Biochemist: What are the two sequences?

Structural biologist: The target is a putative dinucleotide-binding enzyme from Flavobacterium: MKIGIIGISSLTMELAVRSANEGYDVIIYNPKGNSLVRDIVEKMGPHIQLGSLQEAVTTEIIVLFIPKDDLEKLKENLPDMTGKLIVHTSGLIFDPQLLLSSITNAMTYKTTASLFPEAHVVKLFNPVNFKTNNTCVQQKDREEIFFIADHKDSRNSIREFLKKLKFSPVDLSNRVHLQNMEMNKNKEQFI

The starting design is a 65-residue minibinder: MTLDEKQWAIADKVTNAFMKIVRKANDEAKESGKPYLSDDQLEDIEQDSYAMALMLLRQIARALQ

In silico complex, binder last:
């Protein structure tokens, strides 16, 4: 089975390696240019390769990390996206050097969902990682990874994929809903 | 209240406090004609902030066991 990855981040590269280890073939497309990452991808093993946008989107699972400036590159001749699992990864990596100017260039989950209304679109959050501090959390249990999805079928699809990649998936969809209810109550009390 | 429910409540409070600061800064940027965030971007930041707060709380709790 093949997975498309569009865009380069620490999370998309981790997903590429985990997917290859579980028997997927991975096609990586970099909207900023494949030549920029050829040396890195060639070192990732025989099941991970660079490809065209068309090759990456002609898969059943597509992982996205795309700033707004690269969005026009997704508007080429896309195949039918119906029923595909589209994993929106957060474009908001807290980078103190580029925080304010890069935040306005972040593609949102709502935008990704609106672009692919017939696909199973989910938002995958960047994991918090303590492994560089010799903590024992990752030593005994699978790494937790958080997601939201608006539809039950999308929640099932992403949960199955993340379990196969040896994560412990945590569904935040209902908790995000409760957070919005509490925020609205606080506004009413203060206004 | 369970430990999980305490973690959710703390993550909610931390997120709400953080988003107050973010919204205030965003309003000031908008009034000053500087780049500012859309409502969709603010919603996305709130989701990311809640997920980060909860992930940190859960990892800290495990480390203290």
């Amino acid at each position: 089975m093949k997975i498309g990855i569009i865009g380069i981040s620490s999370l998309t590269m981790e997903l590429a390696v985990r997917s290859a280890n579980e028997g997927y073939d991975v096609i990586i497309y970099n909207p900023k240019g494949n030549s920029l990452v050829r040396d890195i991808v060639e070192k990732m093993g025989p099941h991970i390769q660079l490809g065209s946008l068309q090759e990456a989107v002609t898969t059943e699972i597509i992982v996205l990390f795309i700033p707004k400036d690269d969005l026009e590159k997704l508007k080429e001749n896309l195949p039918d996206m119906t029923g595909k699992l589209i994993v929106h990864t957060s474009g908001l990596i807290f980078d103190p050097q580029l925080l304010l100017s890069s935040i306005t260039n972040a593609m949102t989950y709502k935008t990704t969902a609106s672009l692919f209304p017939e696909a199973h679109v989910v938002k995958l959050f960047n994991p918090v990682n303590f492994k560089t501090n010799n903590t024992c959390v990752q030593q005994k249990d699978r790494e937790e990874i958080f997601f939201i999805a608006d539809h039950k079928d999308s929640r099932n699809s992403i949960r199955e994929f993340l379990k196969k990649l040896k994560f412990s998936p945590v569904d935040l969809s209902n908790r995000v809903h409760l957070q919005n209810m509490e925020m609205n109550k606080n506004k009413e009390q203060f206004i | 209240m369970t430990l999980d429910e305490k973690q959710w409540a703390i993550a909610d409070k931390v997120t709400n406090a953080f988003m107050k600061i973010v919204r205030k800064a965003n309003d000031e940027a908008k009034e000053s004609g500087k780049p500012y965030l859309s409502d969709d971007q603010l919603e996305d930041i709130e989701q990311d902030s809640y997920a980060m707060a909860l992930m940190l709380l859960r990892q800290i709790a495990r480390a203290l066991q």

All structures and binding effects here are computed, and none is measured.

Biochemist: Where does the binder sit?

Structural biologist: Its second helix lies across a hydrophobic target surface that includes Leu92, Phe94, Phe125, Pro127, Val128 and Phe146, bordered by the charged Lys110, Lys123 and Glu144. Its first helix approaches the target loop carrying Arg175.

Biochemist: What happens with isoleucine in place of Asp48 in the binder's second helix?

Structural biologist: The aspartate hydrogen-bonds to target Ser90, forms a salt bridge with Lys123 and rests against Phe125. The modelled interaction gets stronger, and this variant becomes the working design. Isoleucine packs against target Leu92, Phe94, Phe125 and Pro127, and the pose shifts. Burying a charge costs favorable interactions with water, so a hydrocarbon probably suits this patch better, even without the polar bonds.

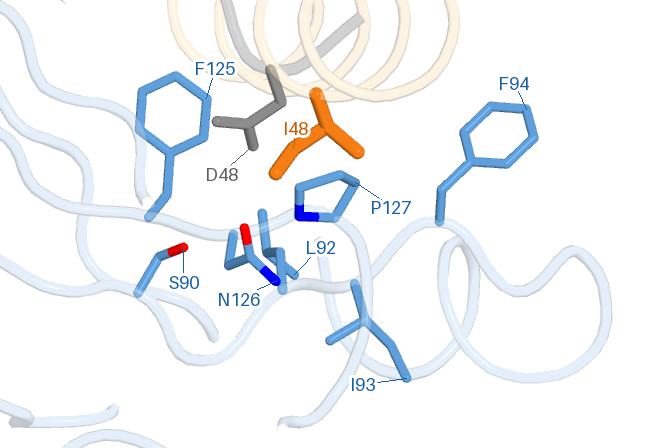
Isoleucine (orange) in place of Asp48 (gray), with target residues in blue, including Leu92, Phe94, Phe125 and Pro127. Dashes in these pictures mark polar contacts in a single prediction; the description keeps to bonds found in a majority of the models.

Biochemist: And glutamine in place of Thr15, in the first helix?

Structural biologist: Thr15 has no consistent contact with the target. The variant ranks worse, so threonine stays. Glutamine finds no lasting partner either, while binder Phe18 gains contact with target Phe94. These contacts don't explain the decline.

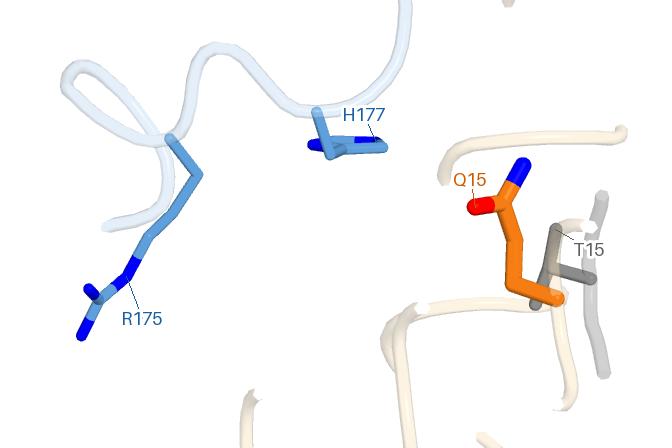
Glutamine in place of Thr15, with target Arg175 and His177.

Biochemist: What about glutamate in place of Asp44, in the second helix?

Structural biologist: In the working design, Asp44 touches target Leu92 and pairs with Lys123. The variant ranks better, and the mutation joins Ile48. Glutamate keeps the salt bridge, lies against target Thr108 and hydrogen-bonds to the backbone of Tyr109. Its extra methylene probably lets it reach both polar partners comfortably. Binder Ile45 also gains contact with target Leu99, although binder Asp40 loses its salt bridge to Lys110.

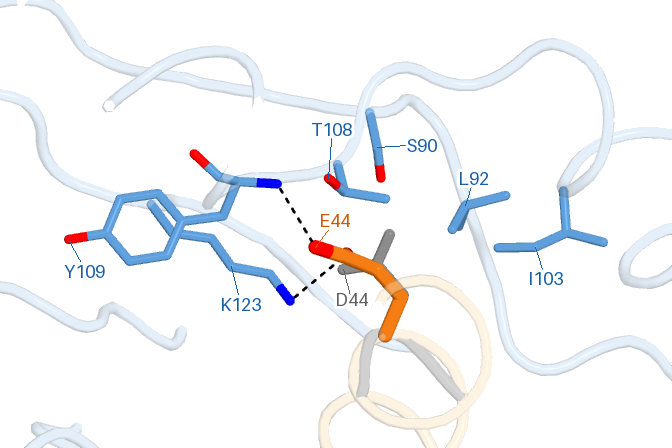
Glutamate in place of Asp44, with target Thr108, Tyr109 and Lys123.

Biochemist: How does glutamine in place of Asp12 fare?

Structural biologist: This first-helix aspartate forms a salt bridge with target Arg175. The ranking is about the same, and Asp12 is retained. Glutamine only grazes target Arg175 and His177, suggesting that this charge pair adds little on balance.

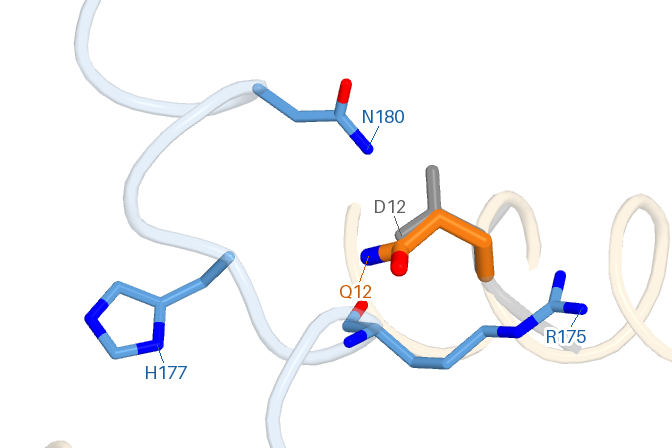
Glutamine in place of Asp12, with target Arg175, His177 and Asn180.

Biochemist: And serine in place of Glu43?

Structural biologist: From the second helix, Glu43 pairs with target Lys110. The modelled interaction hardly changes, so the working design stands. Serine makes no sustained contact, and binder Asp12 and Glu46 lose their salt bridges to target Arg175. Water may compensate for these lost pairings.

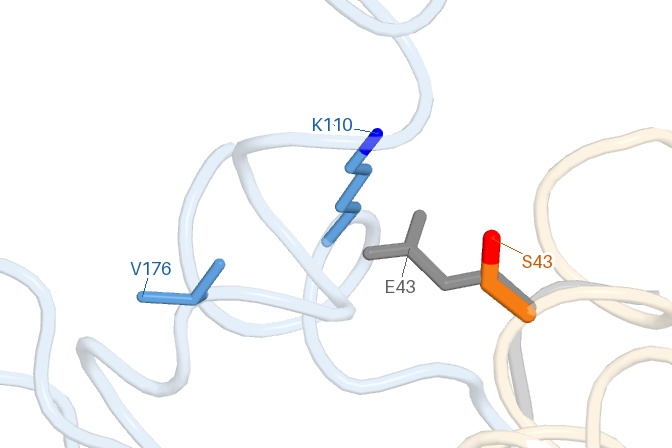
Serine in place of Glu43, with target Lys110 and Val176.

Biochemist: What does asparagine in place of Gln41 do?

Structural biologist: Gln41, early in the second helix, leans on target Ile103 and hydrogen-bonds to its backbone. The modelled interaction gets weaker, and glutamine is kept. Asparagine still touches Ile103 but loses the hydrogen bond, probably because its amide falls short. Binder Asp40 and Ile45 also lose their packing against target Lys110 and Leu99, respectively.

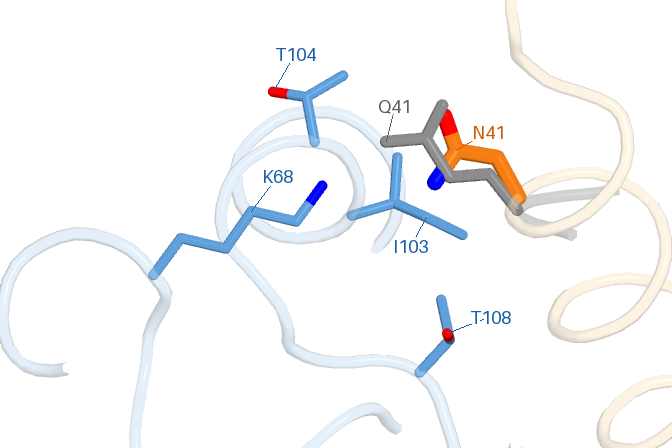
Asparagine in place of Gln41, with target Ile103, Thr104 and Thr108.

Biochemist: What about isoleucine in place of Arg58, late in that helix?

Structural biologist: The arginine lies against target Glu144 and forms a salt bridge with it. This variant ranks far worse and is set aside. Isoleucine contacts target Val128, Glu144 and Phe146, but the salt bridge is gone and the pose shifts, parting binder Asp40 and Ile45 from target Thr108 and Leu99. The charge pair may help hold the helix in position, which added hydrophobic contact apparently cannot replace.

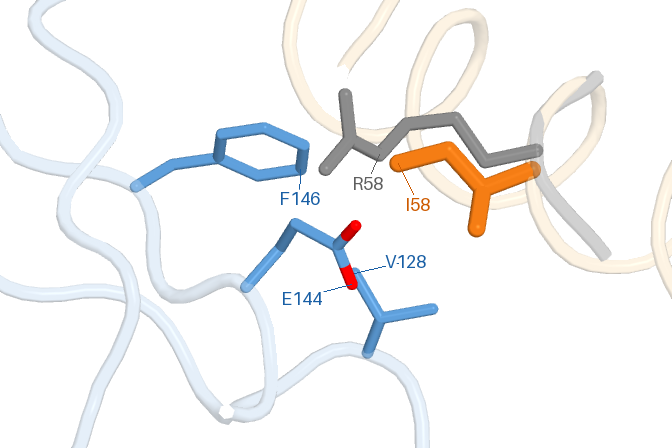
Isoleucine in place of Arg58, with the old binder laid onto the new pose and target Val128, Glu144 and Phe146 shown.

Biochemist: And alanine in place of Gln41?

Structural biologist: Again the starting point is glutamine's packing and backbone hydrogen bond at target Ile103. The variant ranks worse, so Gln41 remains. Alanine touches Ile103 but has no side-chain group for hydrogen bonding, and the same neighboring contacts disappear as with asparagine. Together, the variants suggest that both length and an amide matter here.

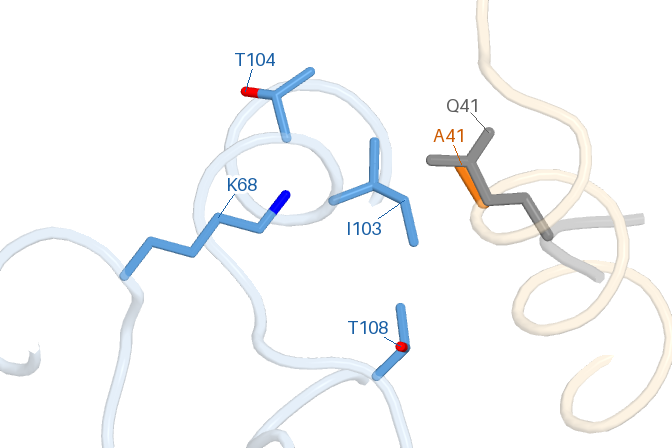
Alanine in place of Gln41, with target Ile103, Thr104 and Thr108.

Biochemist: How about glutamate in place of Arg62?

Structural biologist: Near the end of the second helix, Arg62 only brushes target Glu144 in the working design. The ranking barely moves, and arginine stays. Glutamate has no regular target partner. Tolerance of a reversed charge suggests that this position matters much less than binder Arg58.

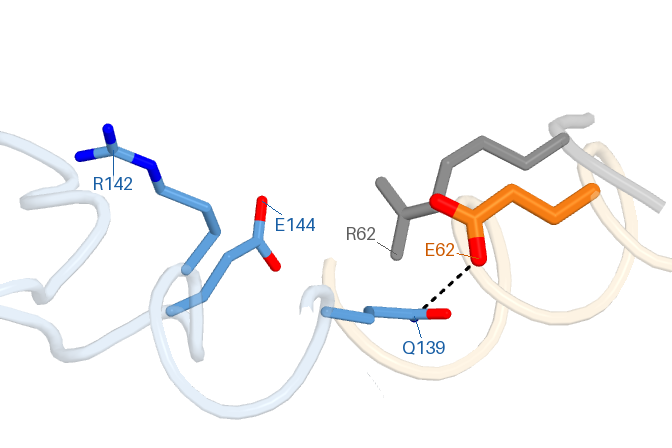
Glutamate in place of Arg62, with target Gln139, Arg142 and Glu144.

Biochemist: What happens with glutamate in place of Thr15?

Structural biologist: The threonine, as before, has no stable hold on the target. The modelled interaction gets much weaker, and the mutation is dropped. Glutamate forms a salt bridge with target Arg175, while binder Ile45 loses contact with Leu99. Since glutamine also ranks worse, a longer polar side chain may fit poorly here, though the contacts give no clear cause.

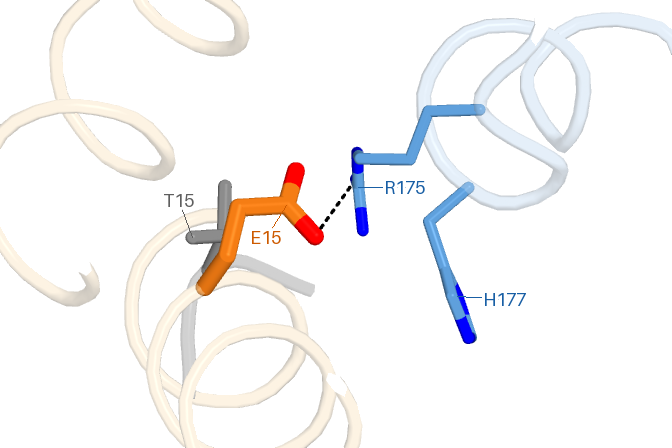
Glutamate in place of Thr15, with target Arg175 and His177.

Biochemist: And glutamine in place of Glu43?

Structural biologist: That removes the charge paired with target Lys110. The variant ranks about level, leaving the working design unchanged. Glutamine makes no persistent contact; binder Asp40 takes over the Lys110 pairing, while Asp12 and Glu46 again release target Arg175. As with serine, the Glu43 salt bridge looks dispensable.

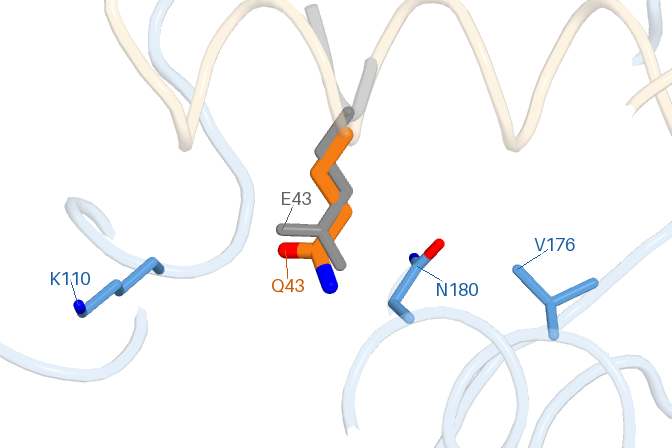
Glutamine in place of Glu43, with target Lys110, Val176 and Asn180.

Biochemist: What about arginine in place of Trp8, in the first helix?

Structural biologist: The tryptophan rests on target Val170 and Leu172. With arginine the modelled interaction gets stronger, so the working design now carries Arg8, Glu44 and Ile48. Arginine hydrogen-bonds to the backbone of target Asp171 and packs against Val176. A long, flexible hydrogen-bond donor may suit this edge of the site better than a rigid aromatic ring.

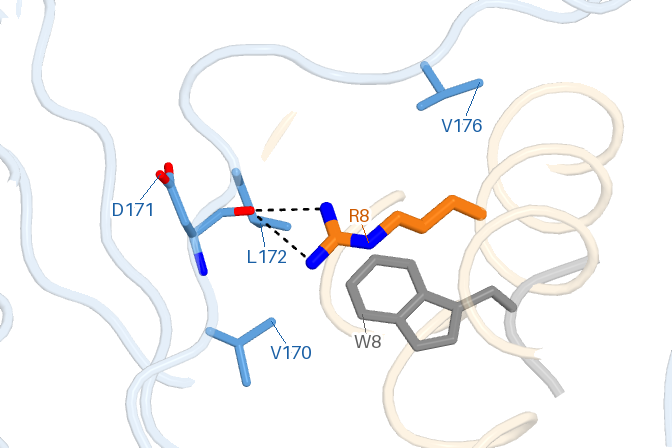
Arginine in place of Trp8, with target Val170, Asp171, Leu172 and Val176.

Biochemist: How does valine in place of Ala51 fare?

Structural biologist: Midway along the second helix, Ala51 nestles against target Phe125, Pro127 and Phe146. The variant ranks far worse, and alanine is retained. Valine still touches both phenylalanines, but it loses Pro127, as do binder Ile48 and Met52. The branched side chain probably crowds a tight space, and valine also favors helices less than alanine does.

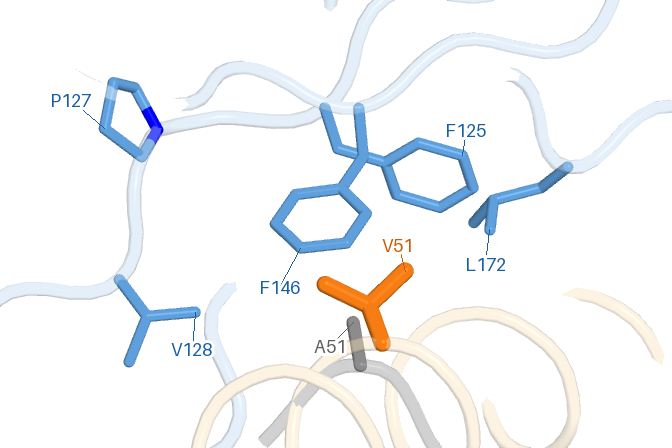
Valine in place of Ala51, with target Phe125, Pro127 and Phe146.

Biochemist: And arginine in place of Ala9?

Structural biologist: This first-helix alanine makes only glancing contact with target Val176 and Leu178. The modelled interaction is essentially unchanged, so Ala9 stays. Arginine reaches target Glu182 and forms a salt bridge, whose benefit may be offset by the cost of restraining a flexible side chain.

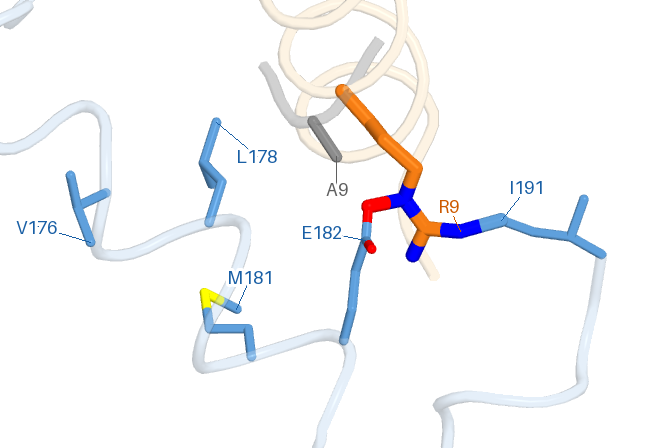
Arginine in place of Ala9, with target Val176, Leu178 and Glu182.

Biochemist: What does proline in place of Ala51 do?

Structural biologist: It replaces the methyl group tucked against target Phe125, Pro127 and Phe146. The modelled interaction gets far weaker, and the mutation is not kept. Proline preserves those contacts and adds target Leu172, but it lacks the backbone hydrogen needed for regular helical bonding. Like valine, it is bulkier and less suited to a helix than alanine, which may explain both results.

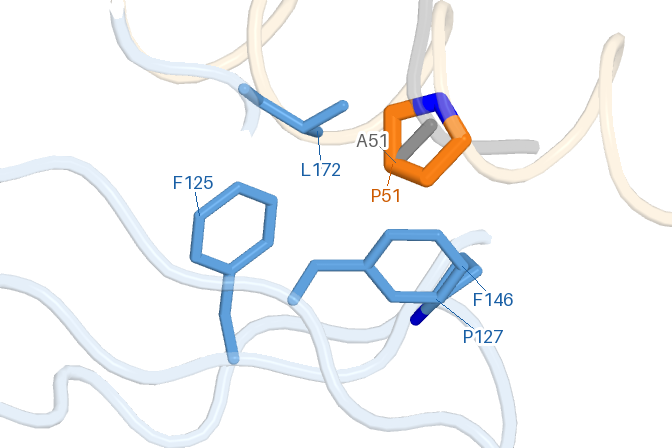
Proline in place of Ala51, with target Phe125, Pro127, Phe146 and Leu172.

Biochemist: How about asparagine in place of Lys13?

Structural biologist: Lys13, in the first helix, lies against target Leu178. The variant ranks much the same, and lysine remains. Asparagine touches Leu178 too, so this contact seems to need neither the length nor the charge.

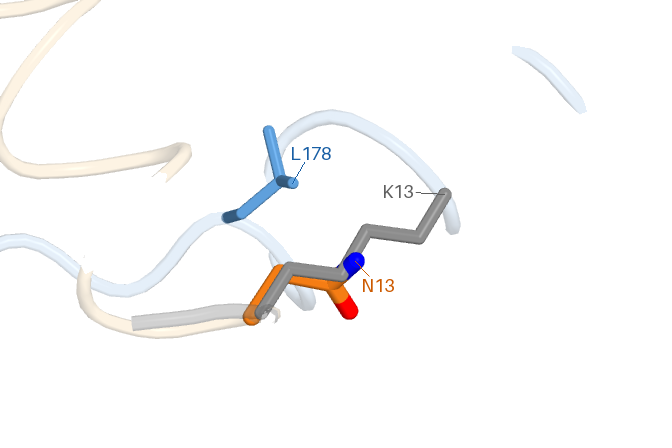
Asparagine in place of Lys13, with target Leu178.

Biochemist: And leucine in place of Ile10?

Structural biologist: This first-helix isoleucine has no consistent target contact. The ranking stays about even, and Ile10 is kept. Leucine doesn't engage the target either, as might be expected of a conservative swap outside the interface.

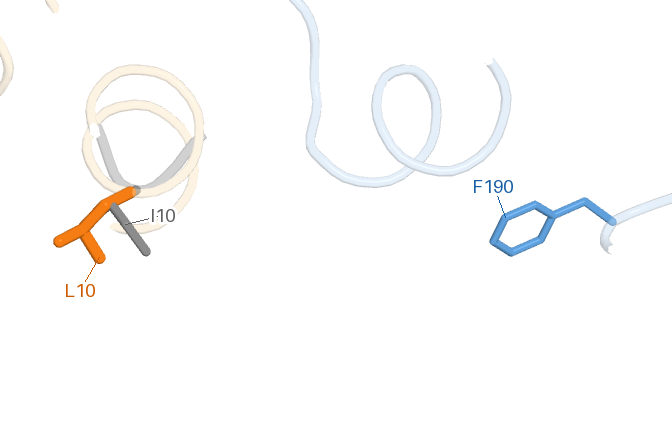
Leucine in place of Ile10, with target Phe190.

Biochemist: Which design is best overall?

Structural biologist: The one with isoleucine in place of Asp48, glutamate in place of Asp44 and arginine in place of Trp8. It ranks far better than the start, and its interface is confidently predicted. Its sequence is: MTLDEKQRAIADKVTNAFMKIVRKANDEAKESGKPYLSDDQLEEIEQISYAMALMLLRQIARALQ

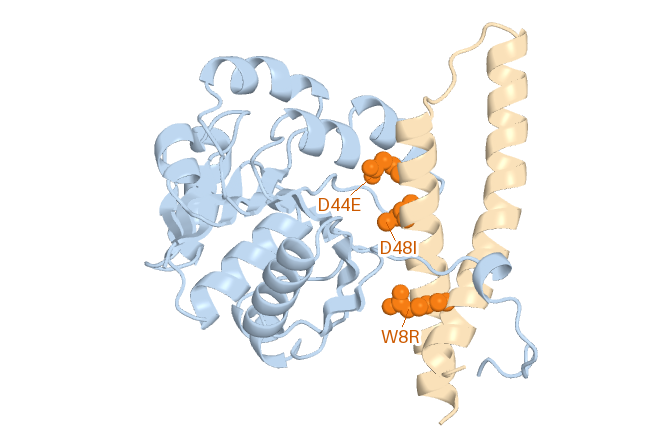
The final complex, with the target pale blue, the binder pale orange and side chains that differ from the start as orange spheres.

Biochemist: So what does this target want from a binder?

Structural biologist: The predictions favor a helix with a hydrophobic center. Binder Ile48 covers the patch around target Leu92 and Phe94, while a small, helix-friendly Ala51 fits against Phe125, Pro127 and Phe146. Binder Met52 and Met55 extend that packing, though no variant tests them.

Around this center, they favor long polar side chains that reach specific target partners: Gln41 to the Ile103 backbone, Glu44 to Lys123 and the Tyr109 backbone, Arg58 to Glu144, and Arg8 to the Asp171 backbone. Binder positions 9, 10, 12, 13, 43 and 62 tolerate the mutations tried, and an extra salt bridge is no guarantee of a better ranking.

The predictions argue against aspartate at binder position 48, shortening Gln41, swapping Arg58 for a hydrophobic residue, longer polar side chains at 15, and valine or proline at 51.